# A helical minibinder against a GatB/YqeY domain

A surface rich in lysine, arginine and methionine poses a mixed chemical problem. Its positive charges invite acidic partners, while its methionines and the long carbon stems of its basic side chains invite nonpolar ones. The target here, a GatB/YqeY domain-containing protein from Bacillota, presented such a surface, mostly on helices. The structures and binding effects described below all came from computation, and none was measured at the bench.

Target sequence: MILEQLKEKMKESMKAKDKFTLTTVRMTINKLQQKSKELGRDLNEAEEIDVLTKEVKQRKDAVKMFDREDLIEQYEKEVKIIEQYLPEQMSEEEVMKLVNEKCQAEELSGPQDMGKAMKTIMPLVKGKADGNMVKECVSRVLKG

Starting binder sequence: GEVYEDIPPEELQELSDEILELFEEEGVITEEEEEELIDLFVDAMLGSVEALRRLRRLIRKLMRRIQ

Modelled complex:
């Protein structure tokens, strides 16, 4: 469970006197707790991944809008910390390979199969690849 | 059982800063006291009211050693 790994990281960061990492980890735990309260139960690992993926995406999107180097650097450092708890990220090449294999195996082709292809592919790459990049890869493969 | 409440993020930040200040003072607190502070902070962060009360009491006690 990611929550338990974050708790251990919080303890480690306090012992190391690493204020930045401690603050980032504490924020991440708080986001997990907020989601748990919304659902009225503990999160499963897939739900933990969803929360962290959203936090990463929000920060990556925000840095595209910033002029300030200090804010960009801060958000990029936060992303590196949070990403340590996500599954290893797939490259575009790895996603293209997977998409080609699955579309071939299920005989999916043409833009009319986009919905079916996404339903097949998204569970396999959730938390491992950017959703927009996956969508682009699927579109490319279905096009031929 | 145990009573749990949300602690304001600003209060958690202040508590963590105080704990780290205690850790910076060489020879002021024992390794056992460091572990107790960390364990209480983790439980307080997760919402334990009792851990928060114990944490505040321990911080106050240990801060007197610096003065």
């Amino acid at each position: 469970m990611i929550l338990e790994q974050l708790k251990e990281k919080m303890k480690e960061s306090m012992k190391a006197k690493d204020k930045f990492t401690l603050t980032t980890v504490r924020m991440t735990i708080n986001k997990l707790q907020q989601k748990s309260k919304e659902l009225g139960r503990d999160l499963n690992e897939a739900e933990e991944i969803d929360v962290l993926t959203k936090e990463v995406k929000q920060r990556k999107d925000a840095v595209k809008m910033f002029d300030r180097e200090d804010l960009i650097e801060q958000y990029e450092k936060e992303v590196k910390i949070i990403e340590q708890y996500l599954p290893e990220q797939m490259s575009e090449e790895e996603v293209m390979k997977l998409v080609n294999e699955k579309c071939q195996a299920e005989e999916l082709s043409g833009p009319q199969d986009m919905g079916k292809a996404m339903k097949t592919i998204m569970p396999l790459v959730k938390g491992k690849a950017d959703g927009n990049m996956v969508k682009e890869c699927v579109s490319r493969v279905l096009k031929g | 059982g145990e009573v749990y409440e949300d602690i304001p993020p600003e209060e958690l930040q202040e508590l963590s800063d105080e704990i780290l200040e205690l850790f910076e003072e060489e020879g002021v607190i024992t390794e056992e006291e460091e572990e107790e502070l960390i364990d209480l902070f983790v439980d307080a962060m997760l919402g334990s009211v009792e851990a928060l009360r114990r944490l505040r009491r321990l911080i106050r006690k240990l801060m007197r050693r610096i003065q």

The 67-residue binder met the target mainly through its first and second helices. Each design was made from the baseline, the best sequence up to that point, and compared with it. Mutated residues always belong to the binder, and the partners they touch belong to the target.

## The surface around target Met14 and Arg26

The first design changed Phe23 to Tyr in helix 1. The phenylalanine had rested against target Met14 and Lys17, with a backbone hydrogen bond to the latter. The mutation was predicted to destabilize the complex. Tyrosine kept both packing partners but lost the hydrogen bond, so accommodating its hydroxyl may have nudged the backbone out of place.

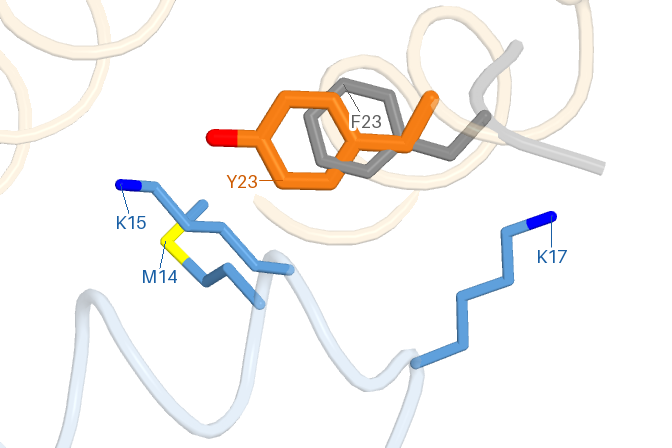
Phe23 to Tyr beside target Met14, Lys15 and Lys17, with the old side chain in gray, the new one in orange and target residues in blue. Only one of the repeated predictions is pictured each time, with dashes for its possible hydrogen bonds; a bond that most other predictions lack is treated as absent in the text.

In helix 2, Met45 to Glu replaced a side chain lying against target Met10, Arg26, Ile29 and Asn30. Predicted binding was about the same, and the starting sequence remained the baseline. Glutamate kept only Arg26 as a partner, now with a salt bridge, and the binder shifted, losing contacts that included the salt bridge from its Asp6 to target Lys37. The new charge pairing may have offset the lost packing.

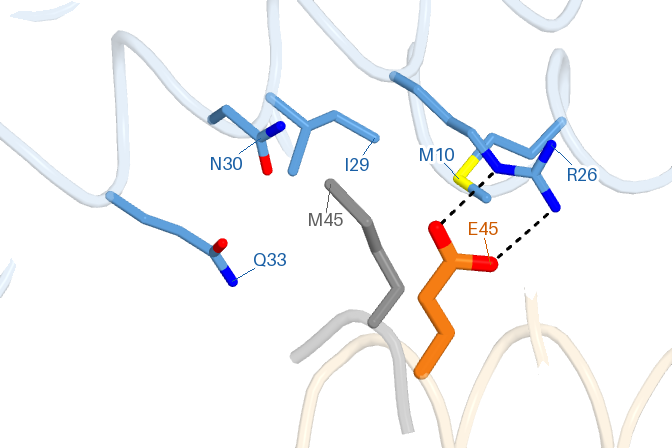
Met45 to Glu, with target Met10, Arg26, Ile29, Asn30 and Gln33.

Another design combined Gln13 to Tyr, Phe23 to His, Asp39 to Ser and Phe41 to Glu. Gln13 had hydrogen-bonded to target Arg26, Phe23 had touched Met14 and Lys17, Asp39 had paired with Lys11, and Phe41 had covered Met10, Met14 and Arg26. Together the mutations were predicted to be harmful. Tyr13 leaned on Arg26, and Glu41 formed a salt bridge with it while staying against both methionines, but His23 and Ser39 held no steady contact. Lost contacts and a charge beside the methionines were plausible costs, though no single mutation could be blamed.

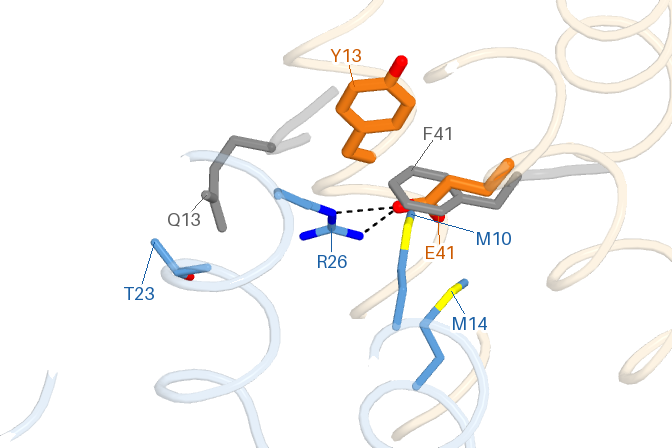
Phe41 to Glu and Gln13 to Tyr, with target Met10, Met14, Thr23 and Arg26.

## Helix 2 and the target's first two helices

Leu46, which had packed against target Lys7, was changed to Met. The modelled interface improved, and this design became the baseline. Methionine retained Lys7 and also reached target Leu3, probably because its longer, unbranched chain could extend to nonpolar surface that leucine missed.

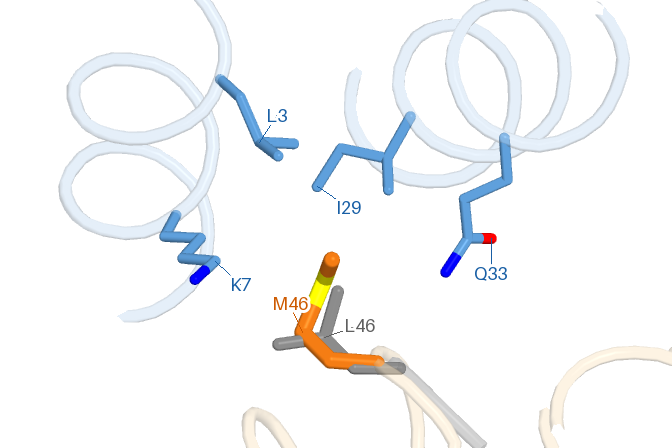
Leu46 to Met, with target Leu3, Lys7, Ile29 and Gln33.

Next came Met45 to Tyr. In the new baseline, this methionine touched target Met10, Arg26 and Ile29 and made a backbone hydrogen bond to Gln33. The design was expected to be a weaker binder. Tyrosine kept the packing partners and exchanged the Gln33 bond for hydrogen bonds to Asn30 and the backbone of Arg26. Those contacts did not explain the decline, although a rigid ring may have fitted less easily than flexible methionine or glutamate.

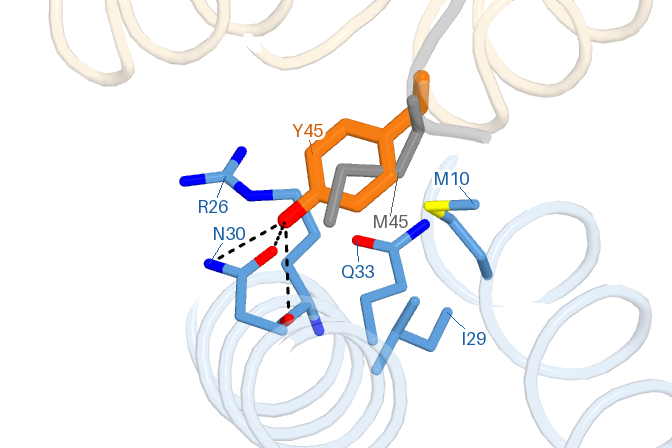
Met45 to Tyr, with target Met10, Arg26, Ile29, Asn30 and Gln33.

Val42 to Gly removed a side chain nestled among target Lys7, Met10 and Lys11. This design was predicted to bind worse. Glycine only grazed Met10. Having no side chain at all probably left a gap, and glycine also tends to loosen a helix.

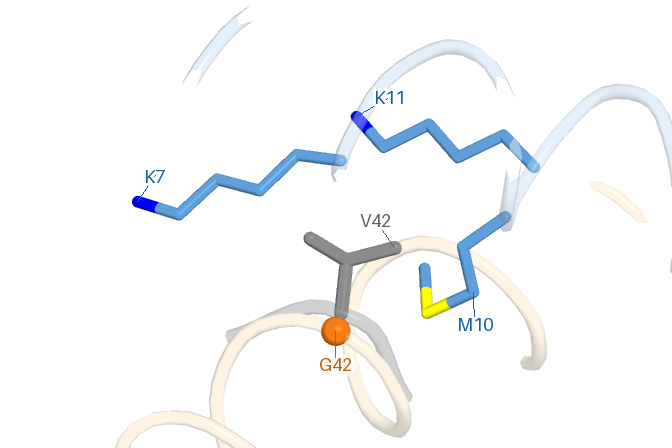
Val42 to Gly, with target Lys7, Met10 and Lys11.

## Partners of target Lys15, Met14 and Arg26

Glu35 of helix 2, which formed a salt bridge with target Lys15, was changed to Ala. The mutation was predicted to be harmless but brought no gain, so it was not kept. Alanine made no lasting contact, suggesting that the salt bridge had contributed little, as is common when water competes for both charges.

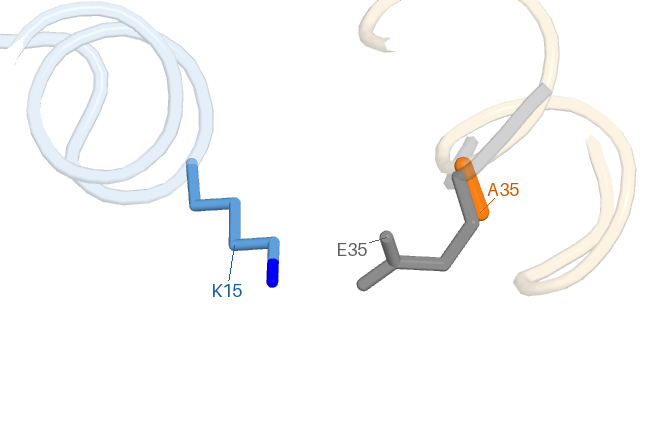
Glu35 to Ala, with target Lys15.

Ile19 to Leu altered a helix 1 residue that lay on target Met14. The modelled interface was essentially unchanged, and isoleucine stayed. Leucine touched the same methionine, so the exact branching of this nonpolar side chain seemed unimportant.

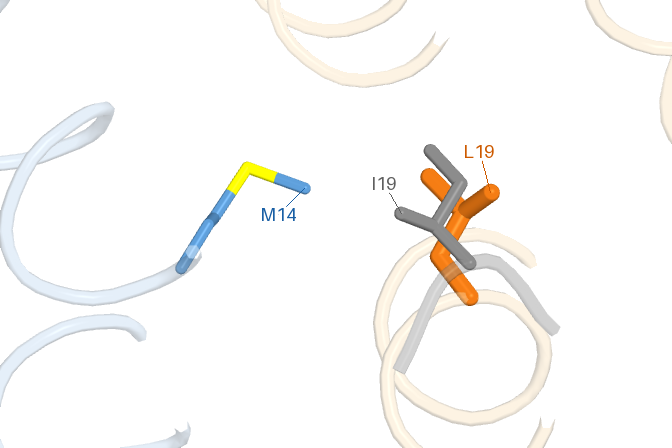
Ile19 to Leu, with target Met14.

Near the start of helix 1, Pro9 to Leu replaced a residue that had scarcely reached target Arg26. It was predicted to stabilize the complex and joined Met46 in the baseline. Leu9 packed against target Asn30 and made a backbone hydrogen bond to Arg26. Exchanging proline's constrained ring for a longer, freer side chain may have let this end of the helix settle closer.

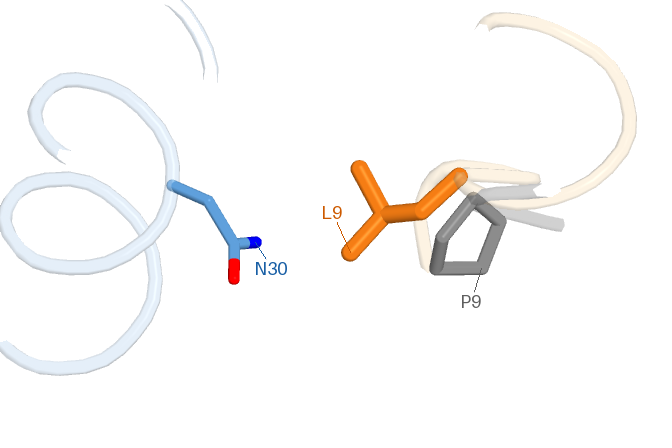
Pro9 to Leu, with target Asn30.

## The surface around target Lys7, Met10 and Lys11

Val42 to Tyr put an aromatic ring where valine had touched target Lys7, Met10 and Lys11. The modelled interface deteriorated. Tyrosine contacted Lys7 and Met10 but not Lys11, while the binder's Met45 lost target Met10 and its Met46 lost Leu3. The ring was probably too bulky and displaced its neighbours. With the glycine result, this suggested room for a small side chain.

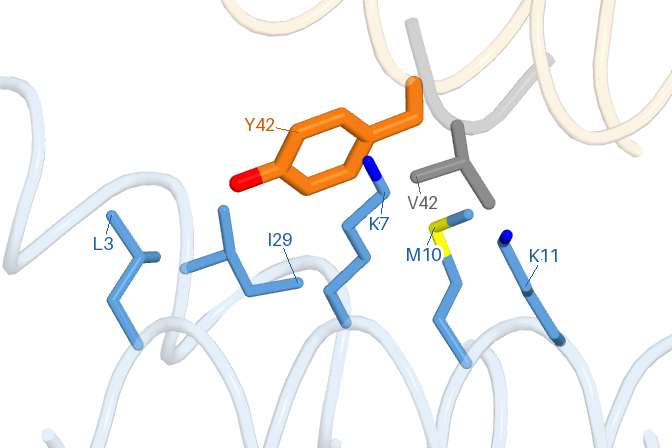
Val42 to Tyr, with target Leu3, Lys7, Met10, Lys11 and Ile29.

## Helix 1 beside target Lys17

Glu24, by now only brushing target Lys17, was changed to Gly. Predicted binding stayed about level, and the baseline was retained. Glycine was just as loosely in touch with Lys17. Elsewhere, the binder's Asp39 lost its salt bridge to target Lys11 and Val42 lost Lys7, without evident cost.

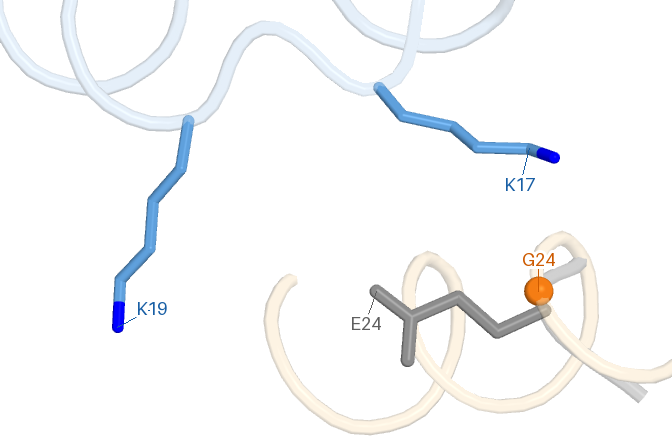
Glu24 to Gly, with target Lys17 and Lys19.

Glu24 to Gln kept the size of that marginal Lys17 partner while removing its charge. This design was predicted to bind far worse. Glutamine gained a hydrogen bond to Lys17, but contacts changed along helix 1, with Leu9 leaving target Asn30 and Ile19 leaving Met14. Lost charge alone could not account for this, because glycine had been tolerated. The rearranged helix may have mattered, but the size of the drop remained unexplained.

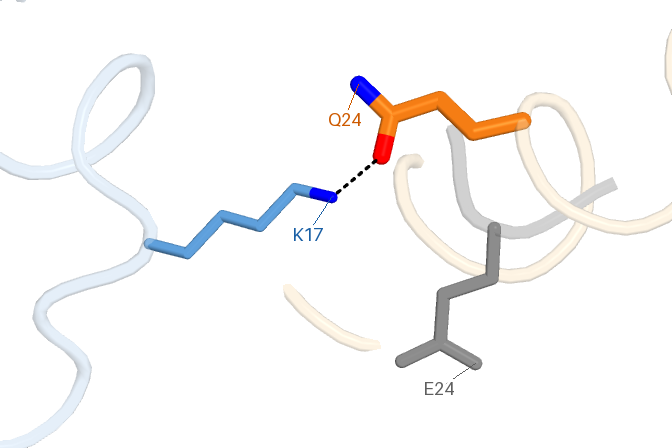
Glu24 to Gln beside target Lys17, with the old binder superimposed on the new pose.

Glu24 to Lys reversed the charge at the same lightly touching position. The mutation was predicted to destabilize the complex. Lysine found no steady partner and the binder moved, with Leu9 losing target Asn30 and both Ile19 and Phe23 losing Met14. Repulsion from the basic surface was possible, but neutral glutamine had fared worse still. What the two shared, and glycine did not, was lost packing along helix 1.

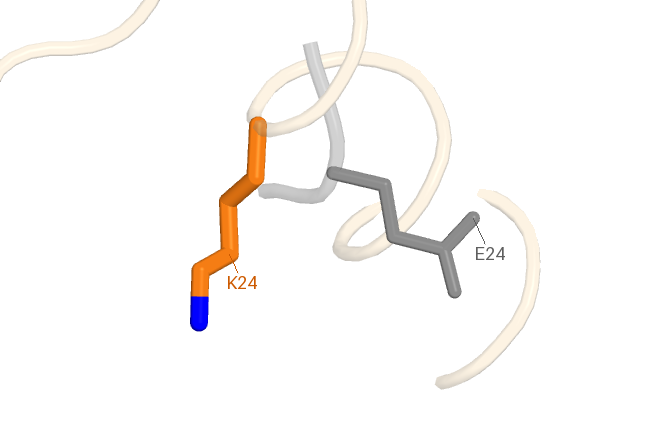
Glu24 to Lys, with the old binder superimposed on the new pose and no target residue near enough to be drawn.

## Helix 2 against target Leu3 and the methionines

Met46 to Glu placed an acid where methionine had spanned target Leu3 and Lys7. A weaker binder was expected from this design. Glutamate stayed against Lys7 and formed a salt bridge with it, but no longer reached Leu3, and the binder's Asp39 lost its pairing with Lys11. Of the three residues tried here, only methionine reached Leu3, which suggested that nonpolar reach mattered more than charge pairing.

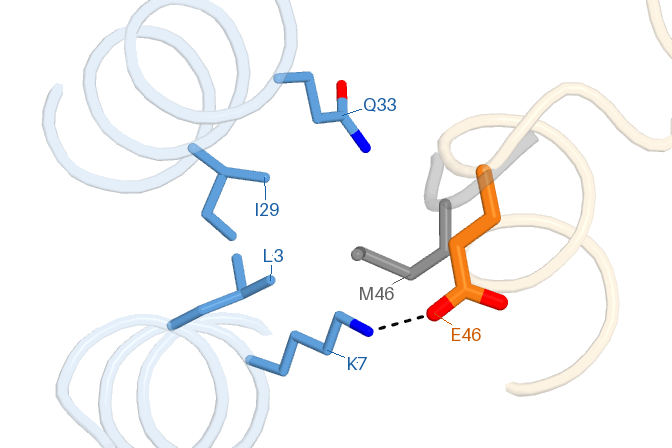
Met46 to Glu, with target Leu3, Lys7, Ile29 and Gln33.

Phe41 to Gln exchanged the ring covering target Met10, Met14 and Arg26 for an amide. The modelled interface deteriorated sharply. Glutamine hydrogen-bonded to Arg26 and still touched Met14, but lost Met10. The binder shifted, and its Leu9, Gln13 and Ile19 all lost contacts. Phenylalanine probably anchored the pose by packing across both methionines and the arginine, a reading consistent with the earlier design containing Glu41.

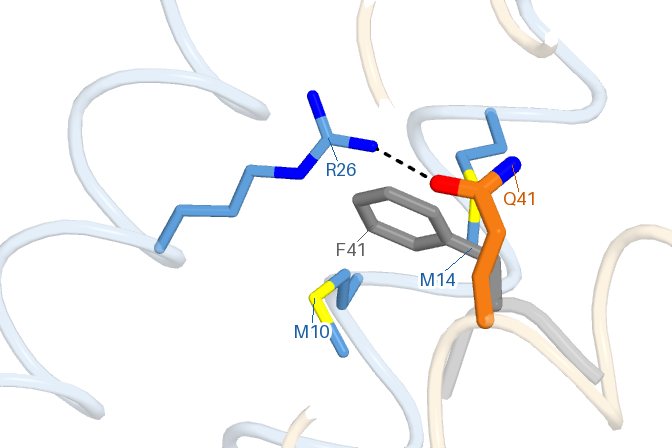
Phe41 to Gln, with target Met10, Met14 and Arg26.

## Both helices, from target Arg26 to Lys7

One design combined Leu12 to Gln, Gln13 to Asp, Glu21 to Ser and Val42 to Ala. Leu12 had only skimmed target Arg26, while Gln13 had packed against it and hydrogen-bonded to it. Glu21 had no regular partner, and Val42 sat among target Lys7, Met10 and Lys11. The set was predicted to be helpful and became the baseline.

Gln12 lay against Arg26 and hydrogen-bonded to both it and Asn30, while Asp13 formed a salt bridge with Arg26. Ser21 made no steady contact, and Ala42 kept Lys7 and Lys11. The binder's Asp43 gained a salt bridge to Lys7 and Met46 a backbone hydrogen bond to Gln33, although Phe23 lost its bond to Lys17. Better polar pairing around Arg26 and a closer approach of helix 2 were both plausible, but none of these mutations was tested alone.

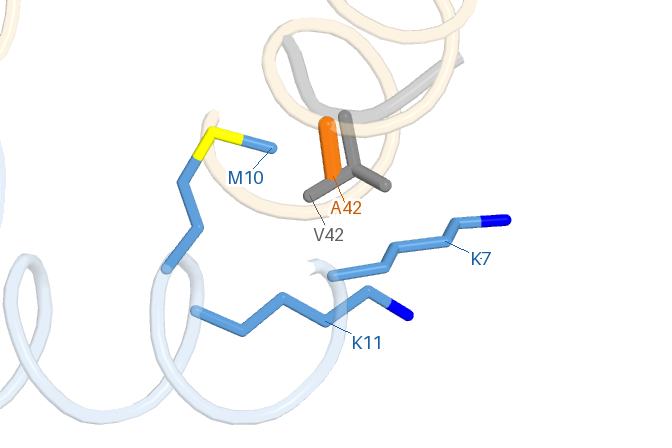
Val42 to Ala, with target Lys7, Met10 and Lys11.

## The resulting interface

That last design was the best overall. It carried Leu9, Gln12, Asp13, Ser21, Ala42 and Met46, had a confidently modelled interface, and was predicted to bind far better than the starting sequence.

Final binder sequence: GEVYEDIPLEEQDELSDEILSLFEEEGVITEEEEEELIDLFADAMMGSVEALRRLRRLIRKLMRRIQ

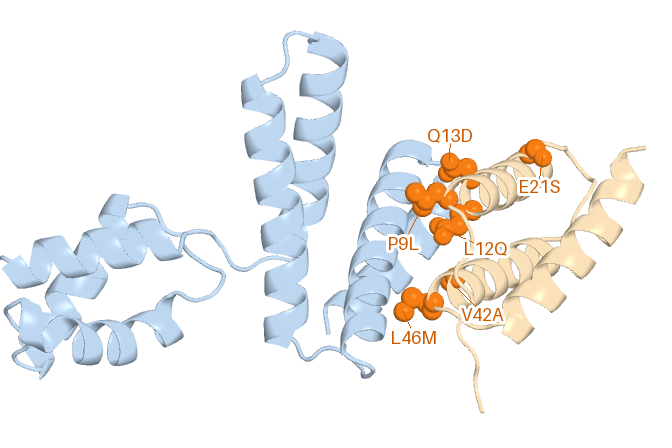
The whole final complex, with the target in pale blue, the binder in pale orange and side chains that differ from the start as orange spheres.

## What the target wants from a binder

The predictions favored nonpolar cover over target Met10 and Met14, centred on the binder's Phe41 and supported by Ile38 and either isoleucine or leucine at position 19. Position 42 suited a small side chain, valine or, alongside other mutations, alanine. Position 46 favored methionine, which reached target Leu3, and position 45 accepted methionine or glutamate. Leucine was preferred to proline at position 9, although its contacts were not evident in the final model.

Around this core, the favored design met the target's basic residues with polar partners: Gln12 and Asp13 for Arg26, Asp17 for Lys19, Asp39 for Lys11, Asp43 for Lys7 and Asp6 for Lys37. Their individual value was not established, and the Glu35 salt bridge appeared dispensable.

The predictions argued against a polar residue at position 41, glycine or tyrosine at 42, tyrosine at 23 or 45, glutamate at 46, and glutamine or lysine at 24. A new hydrogen bond or salt bridge that came at the expense of nonpolar packing was, as a single mutation, at best neutral for predicted binding.